Side-chain substitutions in a minibinder against a DUF3572 family protein

The surface that this binder covers on its target, a DUF3572 family protein from Sphingomonadales, is largely helical, with leucine and methionine side chains lying among polar and charged ones. The binder, 82 residues long, meets it mainly through two helices.

Target sequence: MTIPIRESSGPEAKTVALMALSWVLQDEDRAQRLLSLTGLEPDHLRHALGDPAVLASILDFLANHERDLLSASEALDLSPDIIVAARNRLAPPPDEM

Starting binder sequence: MTAKEVLELQKDIGEQFRKVSGESDDETAEIIGMLMGFVLKYMKYQMKLSEEETEEIKKEFMKDLEKISEKGKKKFLKEFNA

Structure prediction before any mutation:
């Protein structure tokens, strides 16, 4: 029995994270909150766009802010489950308590 | 964060997406099209590109998206024109 592979053949986790980052950057207030919460700096971020841990931090920001997550989901035409799954694929949760 | 810093990040993000686009299915191609639309819209309005410069970049993005997916091209135009 083969489950439809829509989710497994959907957008790559790095692709989802880059989409989310670009969307966040289009709103000045949301971008400021992202940088403040993650501790990332713009120059560092430019050199880290291929780093799964940095990309996971961007998605973690959305996953922990439900309003932003739902807004991103609508804007990107991606379910919130796909966005959260992309975070998990890029960086396993550091704490399983 | 300055508008210049955002622009450089958006440019770098777009280059990363071009790198992965050749391995994308239709659903991923739509996402890439939307991102390229975000990037061009940002470049036009925040960088204040001329209409001529904007049209040149738009043409290049559409050409790349057509090779991948018609759905990606449609999503790009929808986002850029929104």
């Amino acid at each position: 029995m083969t489950i439809p592979i829509r989710e497994s053949s959907g957008p790559e986790a790095k692709t989802v994270a880059l989409m989310a980052l670009s969307w966040v950057l289009q709103d000045e207030d949301r971008a400021q909150r992202l940088l403040s919460l993650t501790g990332l700096e713009p120059d560092h971020l430019r050199h880290a766009l291929g780093d799964p841990a940095v990309l996971a931090s961007i998605l973690d920001f959305l996953a922990n802010h439900e309003r932003d997550l739902l807004s991103a989901s609508e804007a990107l035409d991606l379910s919130p489950d796909i966005i959260v799954a992309a975070r998990n694929r890029l960086a396993p949760p550091p704490d399983e308590m | 964060m300055t508008a210049k810093e955002v622009l450089e990040l958006q440019k770098d993000i777009g280059e990363q997406f071009r790198k992965v686009s050749g391995e994308s299915d239709d659903e991923t191609a739509e996402i890439i099209g939307m991102l390229m639309g975000f990037v061009l819209k940002y470049m036009k309005y925040q960088m204040k590109l001329s209409e001529e410069e904007t049209e040149e970049i738009k043409k290049e993005f559409m050409k790349d998206l057509e090779k991948i997916s018609e759905k990606g091209k449609k999503k790009f135009l929808k986002e850029f024109n929104a």

All structures and outcomes here are computed, and none has been confirmed by experiment. Each variant is made from the template, meaning the best design so far, and is compared with it. The starting binder is the first template.

Leu9Phe is evaluated for its effect on binding, and the prediction is unfavorable. In the template, Leu9 of the binder's first helix rests against target Leu25, Pro42, Leu45 and Arg46. Phenylalanine is also hydrophobic, but its broad, rigid ring may fit this space poorly. The variant has no reliable modelled position on the target, so its contacts are unknown.

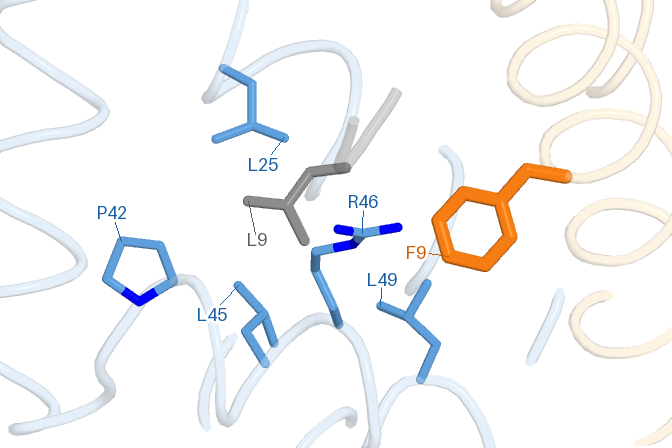
Leu9Phe laid onto the template's pose, with the old side chain gray, the new one orange, and target Leu25, Pro42, Leu45 and Arg46 blue. Dashes in these pictures mark polar contacts in a single prediction; the text counts only contacts that most of the models share.

Glu8Trp together with Leu9Phe is predicted to make binding weaker. Binder Glu8 lies against target Arg46 and forms a salt bridge with it, which tryptophan cannot do. No dependable complex emerges, and since Leu9Phe is unfavorable alone, the effect of the tryptophan remains open.

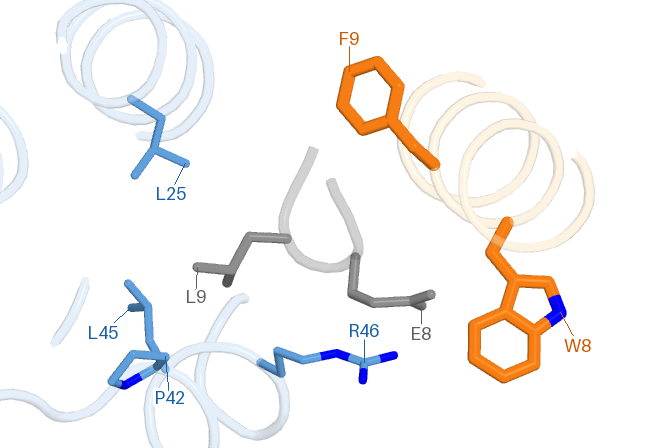
Glu8Trp and Leu9Phe on the template's pose, with target Leu25, Pro42, Leu45 and Arg46.

After Leu9Ala and Asp25Tyr, computed binding is worse than the template's. Alanine removes most of the side chain that reaches target Leu25 and Leu45, whereas binder Asp25 sits in a loop with no lasting target contact. Lost packing is the likelier cause, but the substitutions come together and the variant's placement is uncertain.

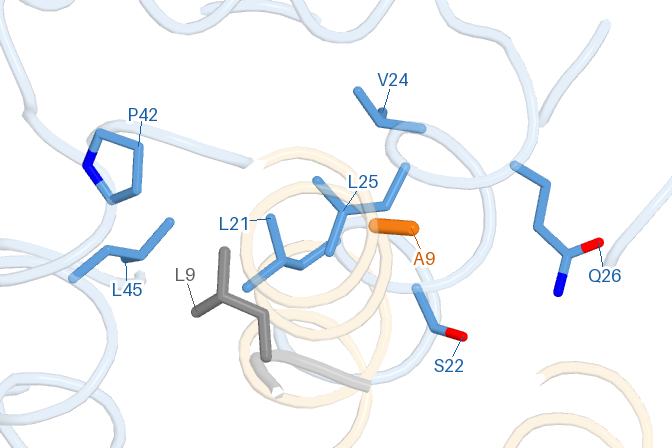
Leu9Ala on the template's pose, with target Leu25, Pro42 and Leu45.

For Glu5Ala, the predicted effect on binding is unfavorable. Glu5, early in the binder's first helix, leans on target Pro42. The methylene groups of a glutamate can cover a proline ring, and alanine may be too short to do so, although there is no trustworthy model of the variant to check.

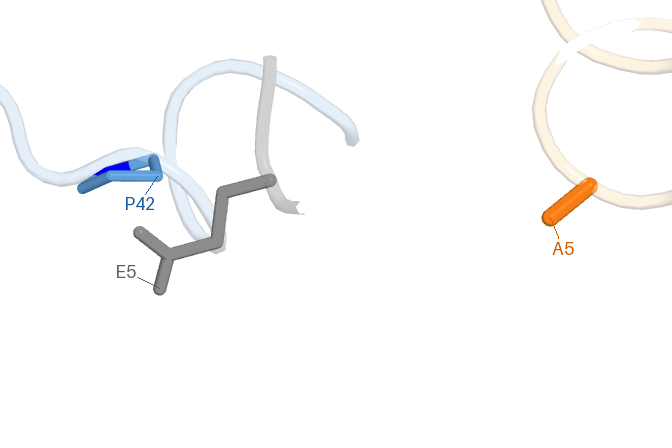
Glu5Ala on the template's pose, beside target Pro42.

Asp25Thr with Val39Ala is expected to make binding stronger. Binder position 25 has no consistent partner before or after. In the second helix, Val39 only grazes target Ser22 and Gln26, but Ala39 settles against Gln26, and binder Leu35 gains a backbone hydrogen bond to that same residue. A smaller side chain may let the helix approach more closely, though neither substitution is tested alone. Both enter the template.

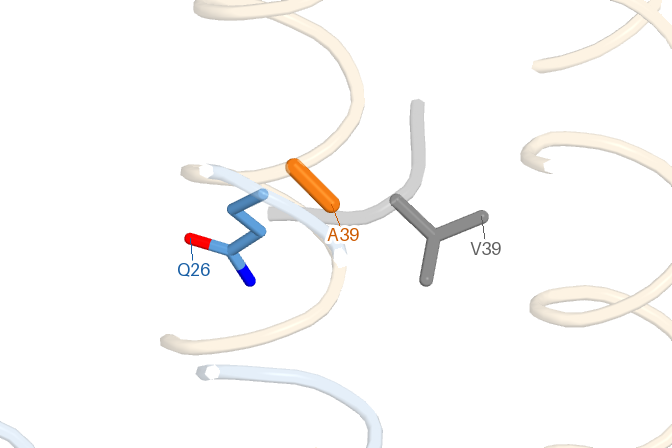
Val39Ala beside target Gln26, with the previous binder laid onto the new pose.

Predicted binding after Leu9Gln is far worse than the template's. Binder Leu9 now contacts target Leu25, Leu45 and Arg46, while the variant cannot be placed with confidence. Glutamine is close to leucine in size, so the likely difficulty is burying a polar amide among nonpolar groups.

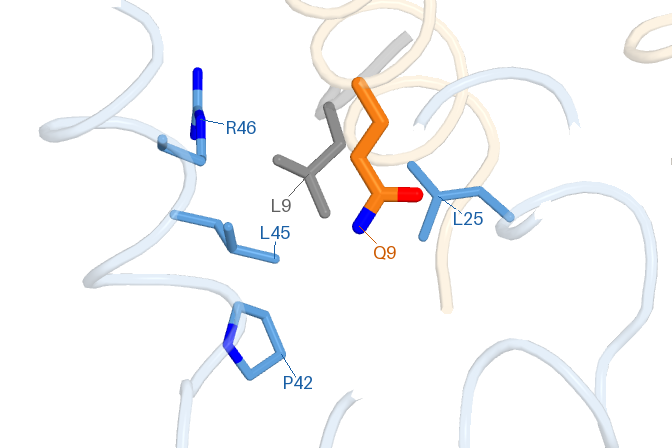
Leu9Gln on the template's pose, with target Leu25, Pro42, Leu45 and Arg46.

Leu35Tyr is evaluated next, and the computed call is neutral. Leu35 of the binder's second helix touches target Met19, Trp23 and Leu76. Tyrosine keeps Met19 and Leu76 but loses Trp23 and the backbone hydrogen bond to Gln26. Elsewhere, binder Ile32 meets target Thr15, and binder Glu23 nears the like-charged target Glu12. Gains and losses may cancel, and the template keeps leucine.

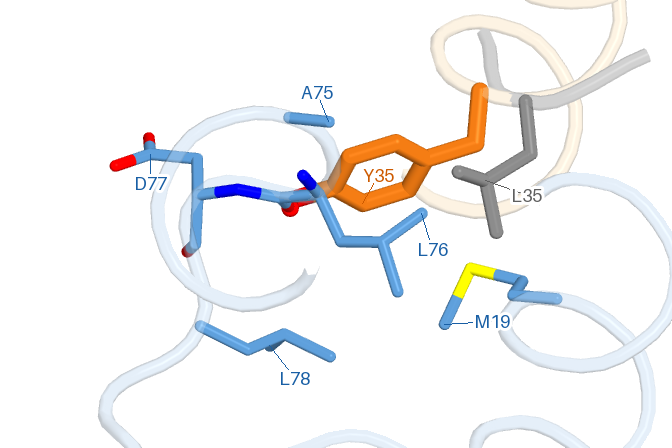
Leu35Tyr with target Met19 and Leu76, the previous binder laid onto the new pose.

Tyr42Leu makes modelled binding much weaker. Tyr42, farther along the binder's second helix, lies against target Gln26. An aromatic ring offers a glutamine a flat face and a reach that leucine lacks. That may explain the loss, though the variant yields no reliable arrangement to inspect.

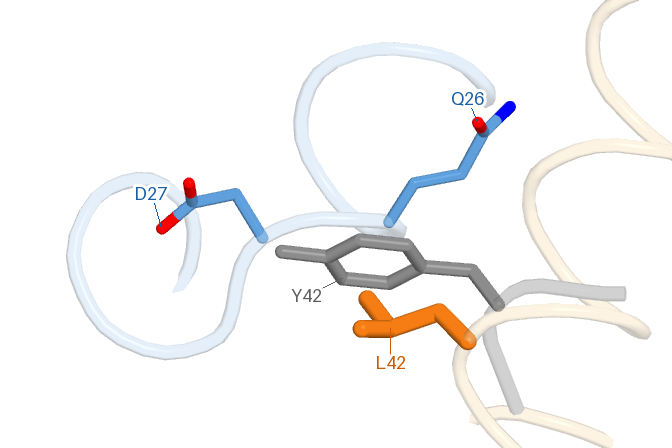
Tyr42Leu with target Gln26 and Asp27.

With Leu9Arg and Ile13Ala, binding is predicted to be far worse than the template's. These positions lie a turn apart on the binder's first helix, Leu9 against target Leu25, Leu45 and Arg46, and Ile13 against target Leu18, Leu21, Ser22 and Leu49. The pair would put a positive charge near Arg46 and uncover hydrophobic surface. Either could be costly, and the variant's contacts are unresolved.

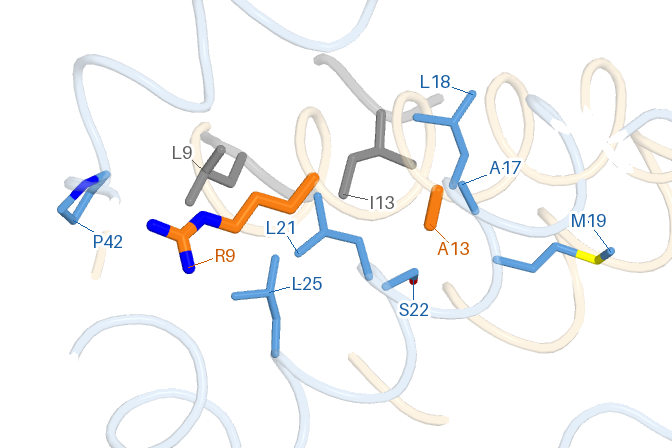
Leu9Arg and Ile13Ala on the template's pose, with target Leu18, Leu21, Ser22 and Leu25.

The computed verdict on Met1Arg is strongly unfavorable. The binder's terminal methionine lies against target Leu25, Leu35 and Pro42, all nonpolar. Arginine is similarly long and flexible, but its charged tip presumably suits this patch poorly. The model does not settle on a position for this variant.

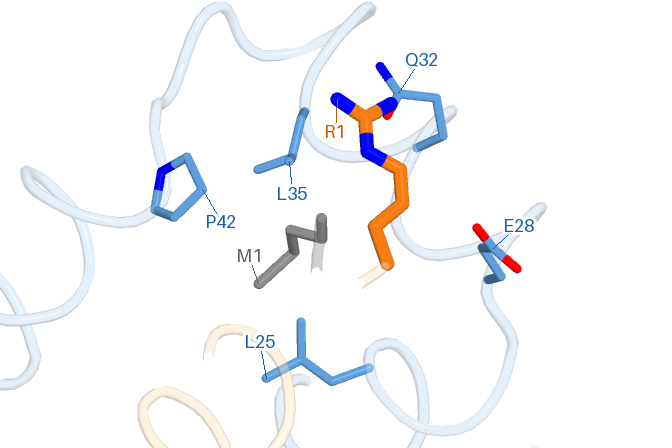
Met1Arg on the template's pose, with target Leu25, Leu35 and Pro42.

Leu9Ile is predicted to strengthen binding. Isoleucine keeps the contacts with target Leu25 and Arg46 and exchanges Leu45 for Pro42, while binder Val20 loses touch with target Lys14. These shifts do not clearly explain the gain. Taken with the phenylalanine, alanine, glutamine and arginine variants, the result suggests a site that prefers a medium-sized aliphatic group and is sensitive to its branching. Ile9 joins the template.

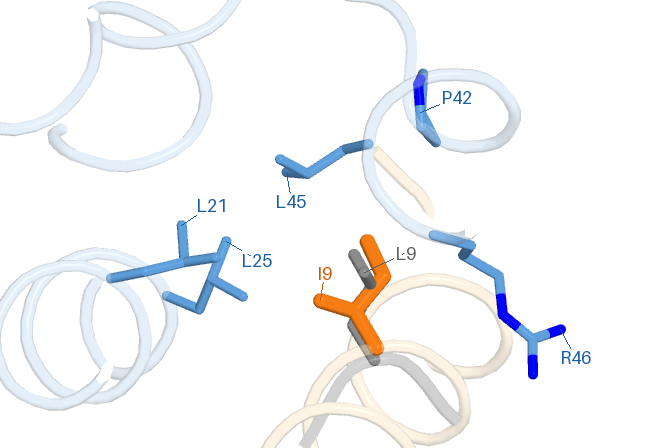
Leu9Ile with target Leu25, Pro42, Leu45 and Arg46.

Modelled binding after Phe17Ile is better than the template's. Phe17, in the binder's first helix, contacts target Leu18 and Met19, whereas Ile17 contacts Thr15 and Leu18. Binder Val20 regains target Lys14 and binder Leu35 reaches target Ser22, although binder Met1 and Ile9 let go of target Leu25 and Pro42, respectively. The smaller hydrophobic group may allow both helices to seat more comfortably. Ile17 is carried forward.

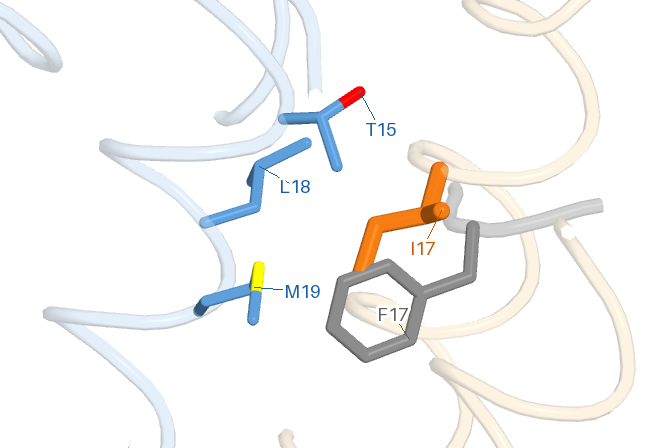
Phe17Ile with target Thr15, Leu18 and Met19.

Ile13Leu and Leu35Met are evaluated together, and the prediction is strongly unfavorable. Both keep their target partners: Leu18, Leu21, Ser22 and Leu49 for position 13, and Met19 and Ser22 for position 35. However, binder Ile9 loses target Leu45, which it touches in the current template, and binder Ile17 loses target Thr15, while binder Met1 regains target Leu25. Even conservative changes of shape may disturb nearby packing, though neither substitution can be singled out.

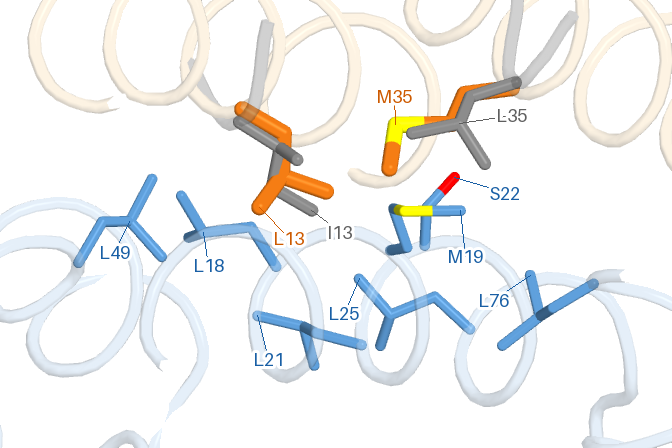
Ile13Leu and Leu35Met with target Leu18, Met19, Leu21, Ser22 and Leu49.

Gln46Arg makes no appreciable difference to predicted binding. Gln46, in the binder's second helix, has no regular partner. Arginine forms a salt bridge with target Glu28 and a hydrogen bond to the backbone of target Gln26, and binder Met1, Ile9 and Phe38 add packing. Exposed polar contacts may barely repay the cost of displacing water and ordering a long side chain. The template retains Gln46.

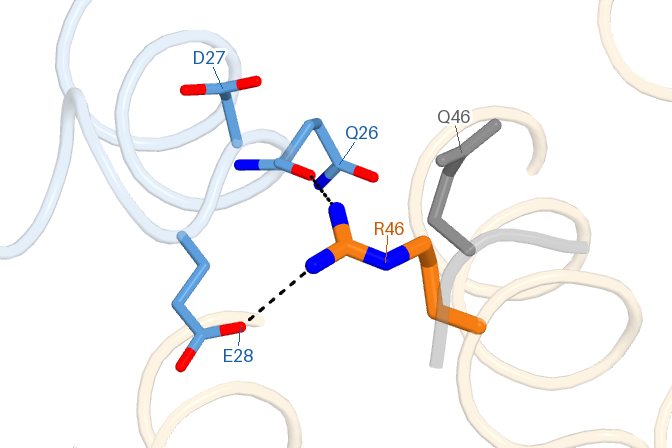
Gln46Arg with target Gln26, Asp27 and Glu28.

After Glu27Asn and Leu35Ala, expected binding is far worse than the template's. Binder position 27 merely brushes the target, at Ser9 before and Arg6 after. Ala35 keeps target Met19 but loses Ser22, and the whole binder shifts. Its Ile9 and Ile17 part from target Leu45 and Thr15, while contacts form with target Glu12, Leu25 and Pro42. The leucine may help hold the binder in register, but its contribution is not isolated.

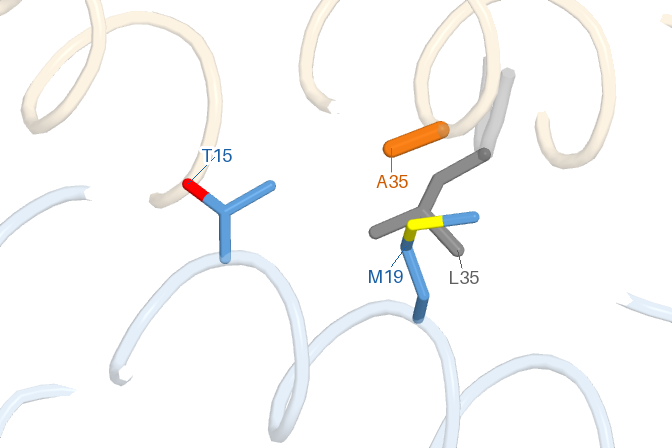
Leu35Ala with target Thr15 and Met19, the previous binder laid onto the new pose.

For Leu35Phe, the computed call is strongly unfavorable. The ring keeps target Met19 but trades Ser22 for Leu76. Again binder Ile9 and Ile17 lose target Leu45 and Thr15, as binder Met1 regains target Leu25. Ring size alone is an inadequate explanation, because tyrosine is neutral here in an earlier template. The hydroxyl group may matter, or the intervening substitutions at positions 9 and 17 may have made the site less tolerant.

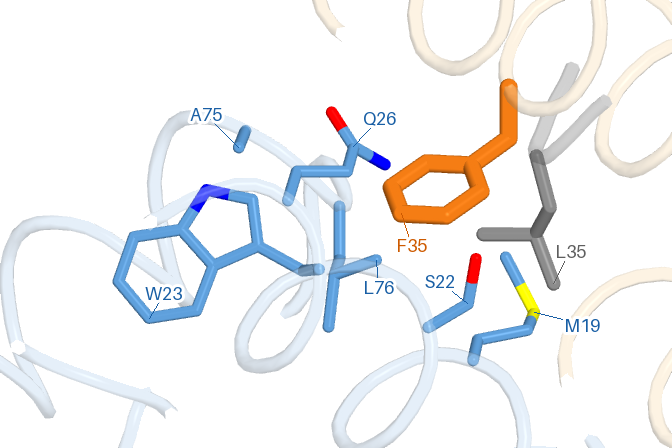
Leu35Phe with target Met19, Ser22 and Leu76.

Phe38Arg is predicted to make binding much stronger. Phe38, on the binder's second helix, makes only glancing contact with target Gln26 and Ala75. Arginine donates a hydrogen bond to the backbone of Ala75, near the end of a target helix. Carbonyl groups at helix ends often lack partners, which may be why a long, positively charged donor suits this spot. Arg38 enters the template.

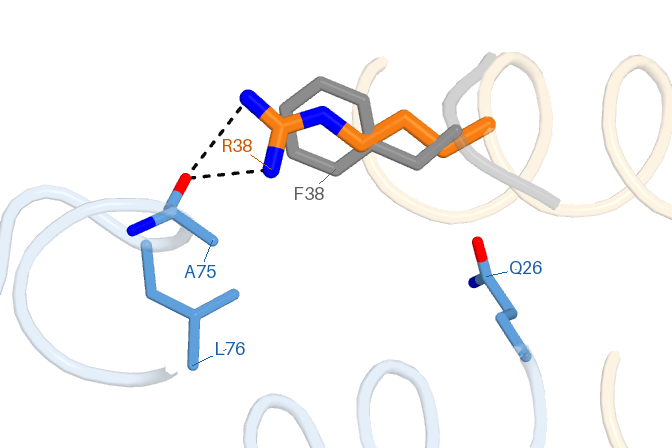
Phe38Arg with target Gln26, Ala75 and Leu76.

Computed binding after Gln16Glu is on par with the template's. Either side chain extends from the binder's first helix to target Leu18 and Leu49. The two have nearly the same shape, so the contact probably depends more on the carbon chain than on the terminal group. Gln16 stays.

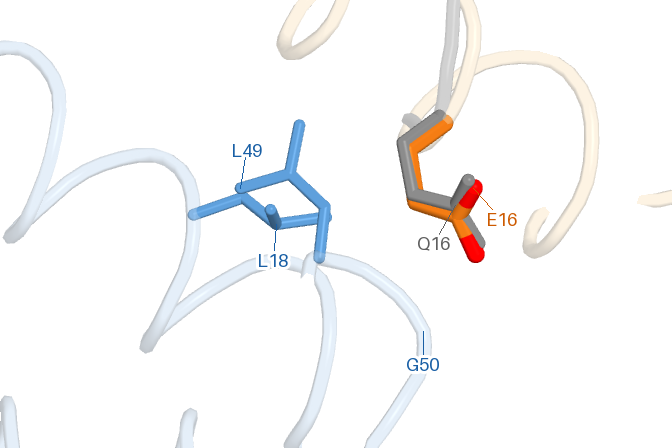
Gln16Glu with target Leu18, Leu49 and Gly50.

Gln10Met and Arg38Glu are evaluated as a pair, and the predicted effect is strongly unfavorable. Binder Gln10 hydrogen-bonds to the side chain and backbone of target Ser22, whereas methionine only rests against it. Binder Glu38 cannot donate the hydrogen bond to target Ala75 and scarcely reaches target Gln26. Binder Ile9 and Ile13 also lose target Leu45 and Leu49. The missing hydrogen bonds are a plausible cause, but the cost cannot be divided between the positions, and neither substitution is kept.

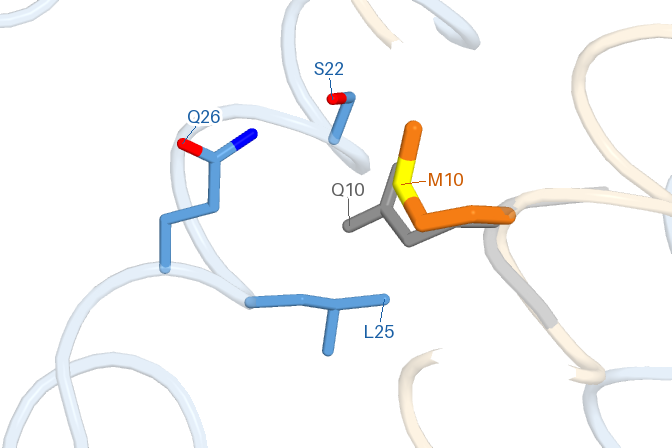
Gln10Met with target Ser22, Leu25 and Gln26.

The best design overall carries Leu9Ile, Phe17Ile, Asp25Thr, Phe38Arg and Val39Ala. Its predicted binding is far better than that of the starting binder, and its interface is modelled with confidence.

Final binder sequence: MTAKEVLEIQKDIGEQIRKVSGESTDETAEIIGMLMGRALKYMKYQMKLSEEETEEIKKEFMKDLEKISEKGKKKFLKEFNA

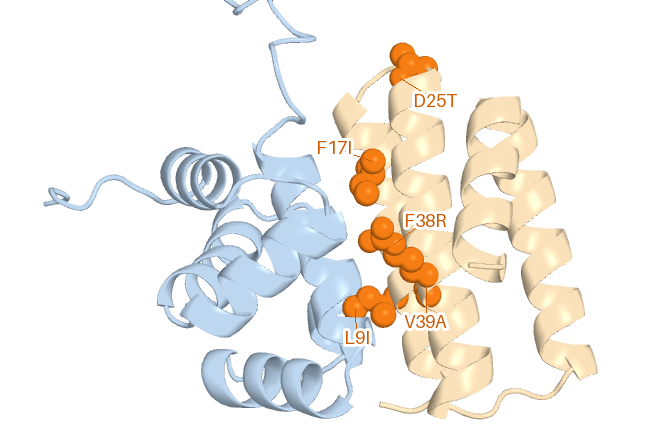
The whole final complex, with the target pale blue, the binder pale orange, and side chains that differ from the start as orange spheres.

Against this target, the predictions favor a first helix that lays medium-sized aliphatic side chains along the leucine-rich surface, with isoleucine at binder positions 9, 13 and 17 and a nonpolar Met1 beside target Pro42. Polar binder residues border this strip: Glu5 covers the same proline, Glu8 and Asp12 pair with target Arg46, and Gln10 hydrogen-bonds to target Ser22. Support for positions 8, 10 and 13 comes from paired substitutions, and for position 12 from the modelled structure alone.

On the binder's second helix, the predictions favor Leu35 against target Met19 and Ser22, Arg38 reaching the backbone of target Ala75, and Tyr42 against target Gln26. A small Ala39 is also favored, at least alongside Thr25, while added charge at position 16 or 46 brings no clear benefit. They argue against an aromatic, very small, polar or charged residue at position 9, arginine at position 1, phenylalanine at position 35, shorter side chains at positions 5 and 42, and the joint removal of the hydrogen-bonding groups at positions 10 and 38.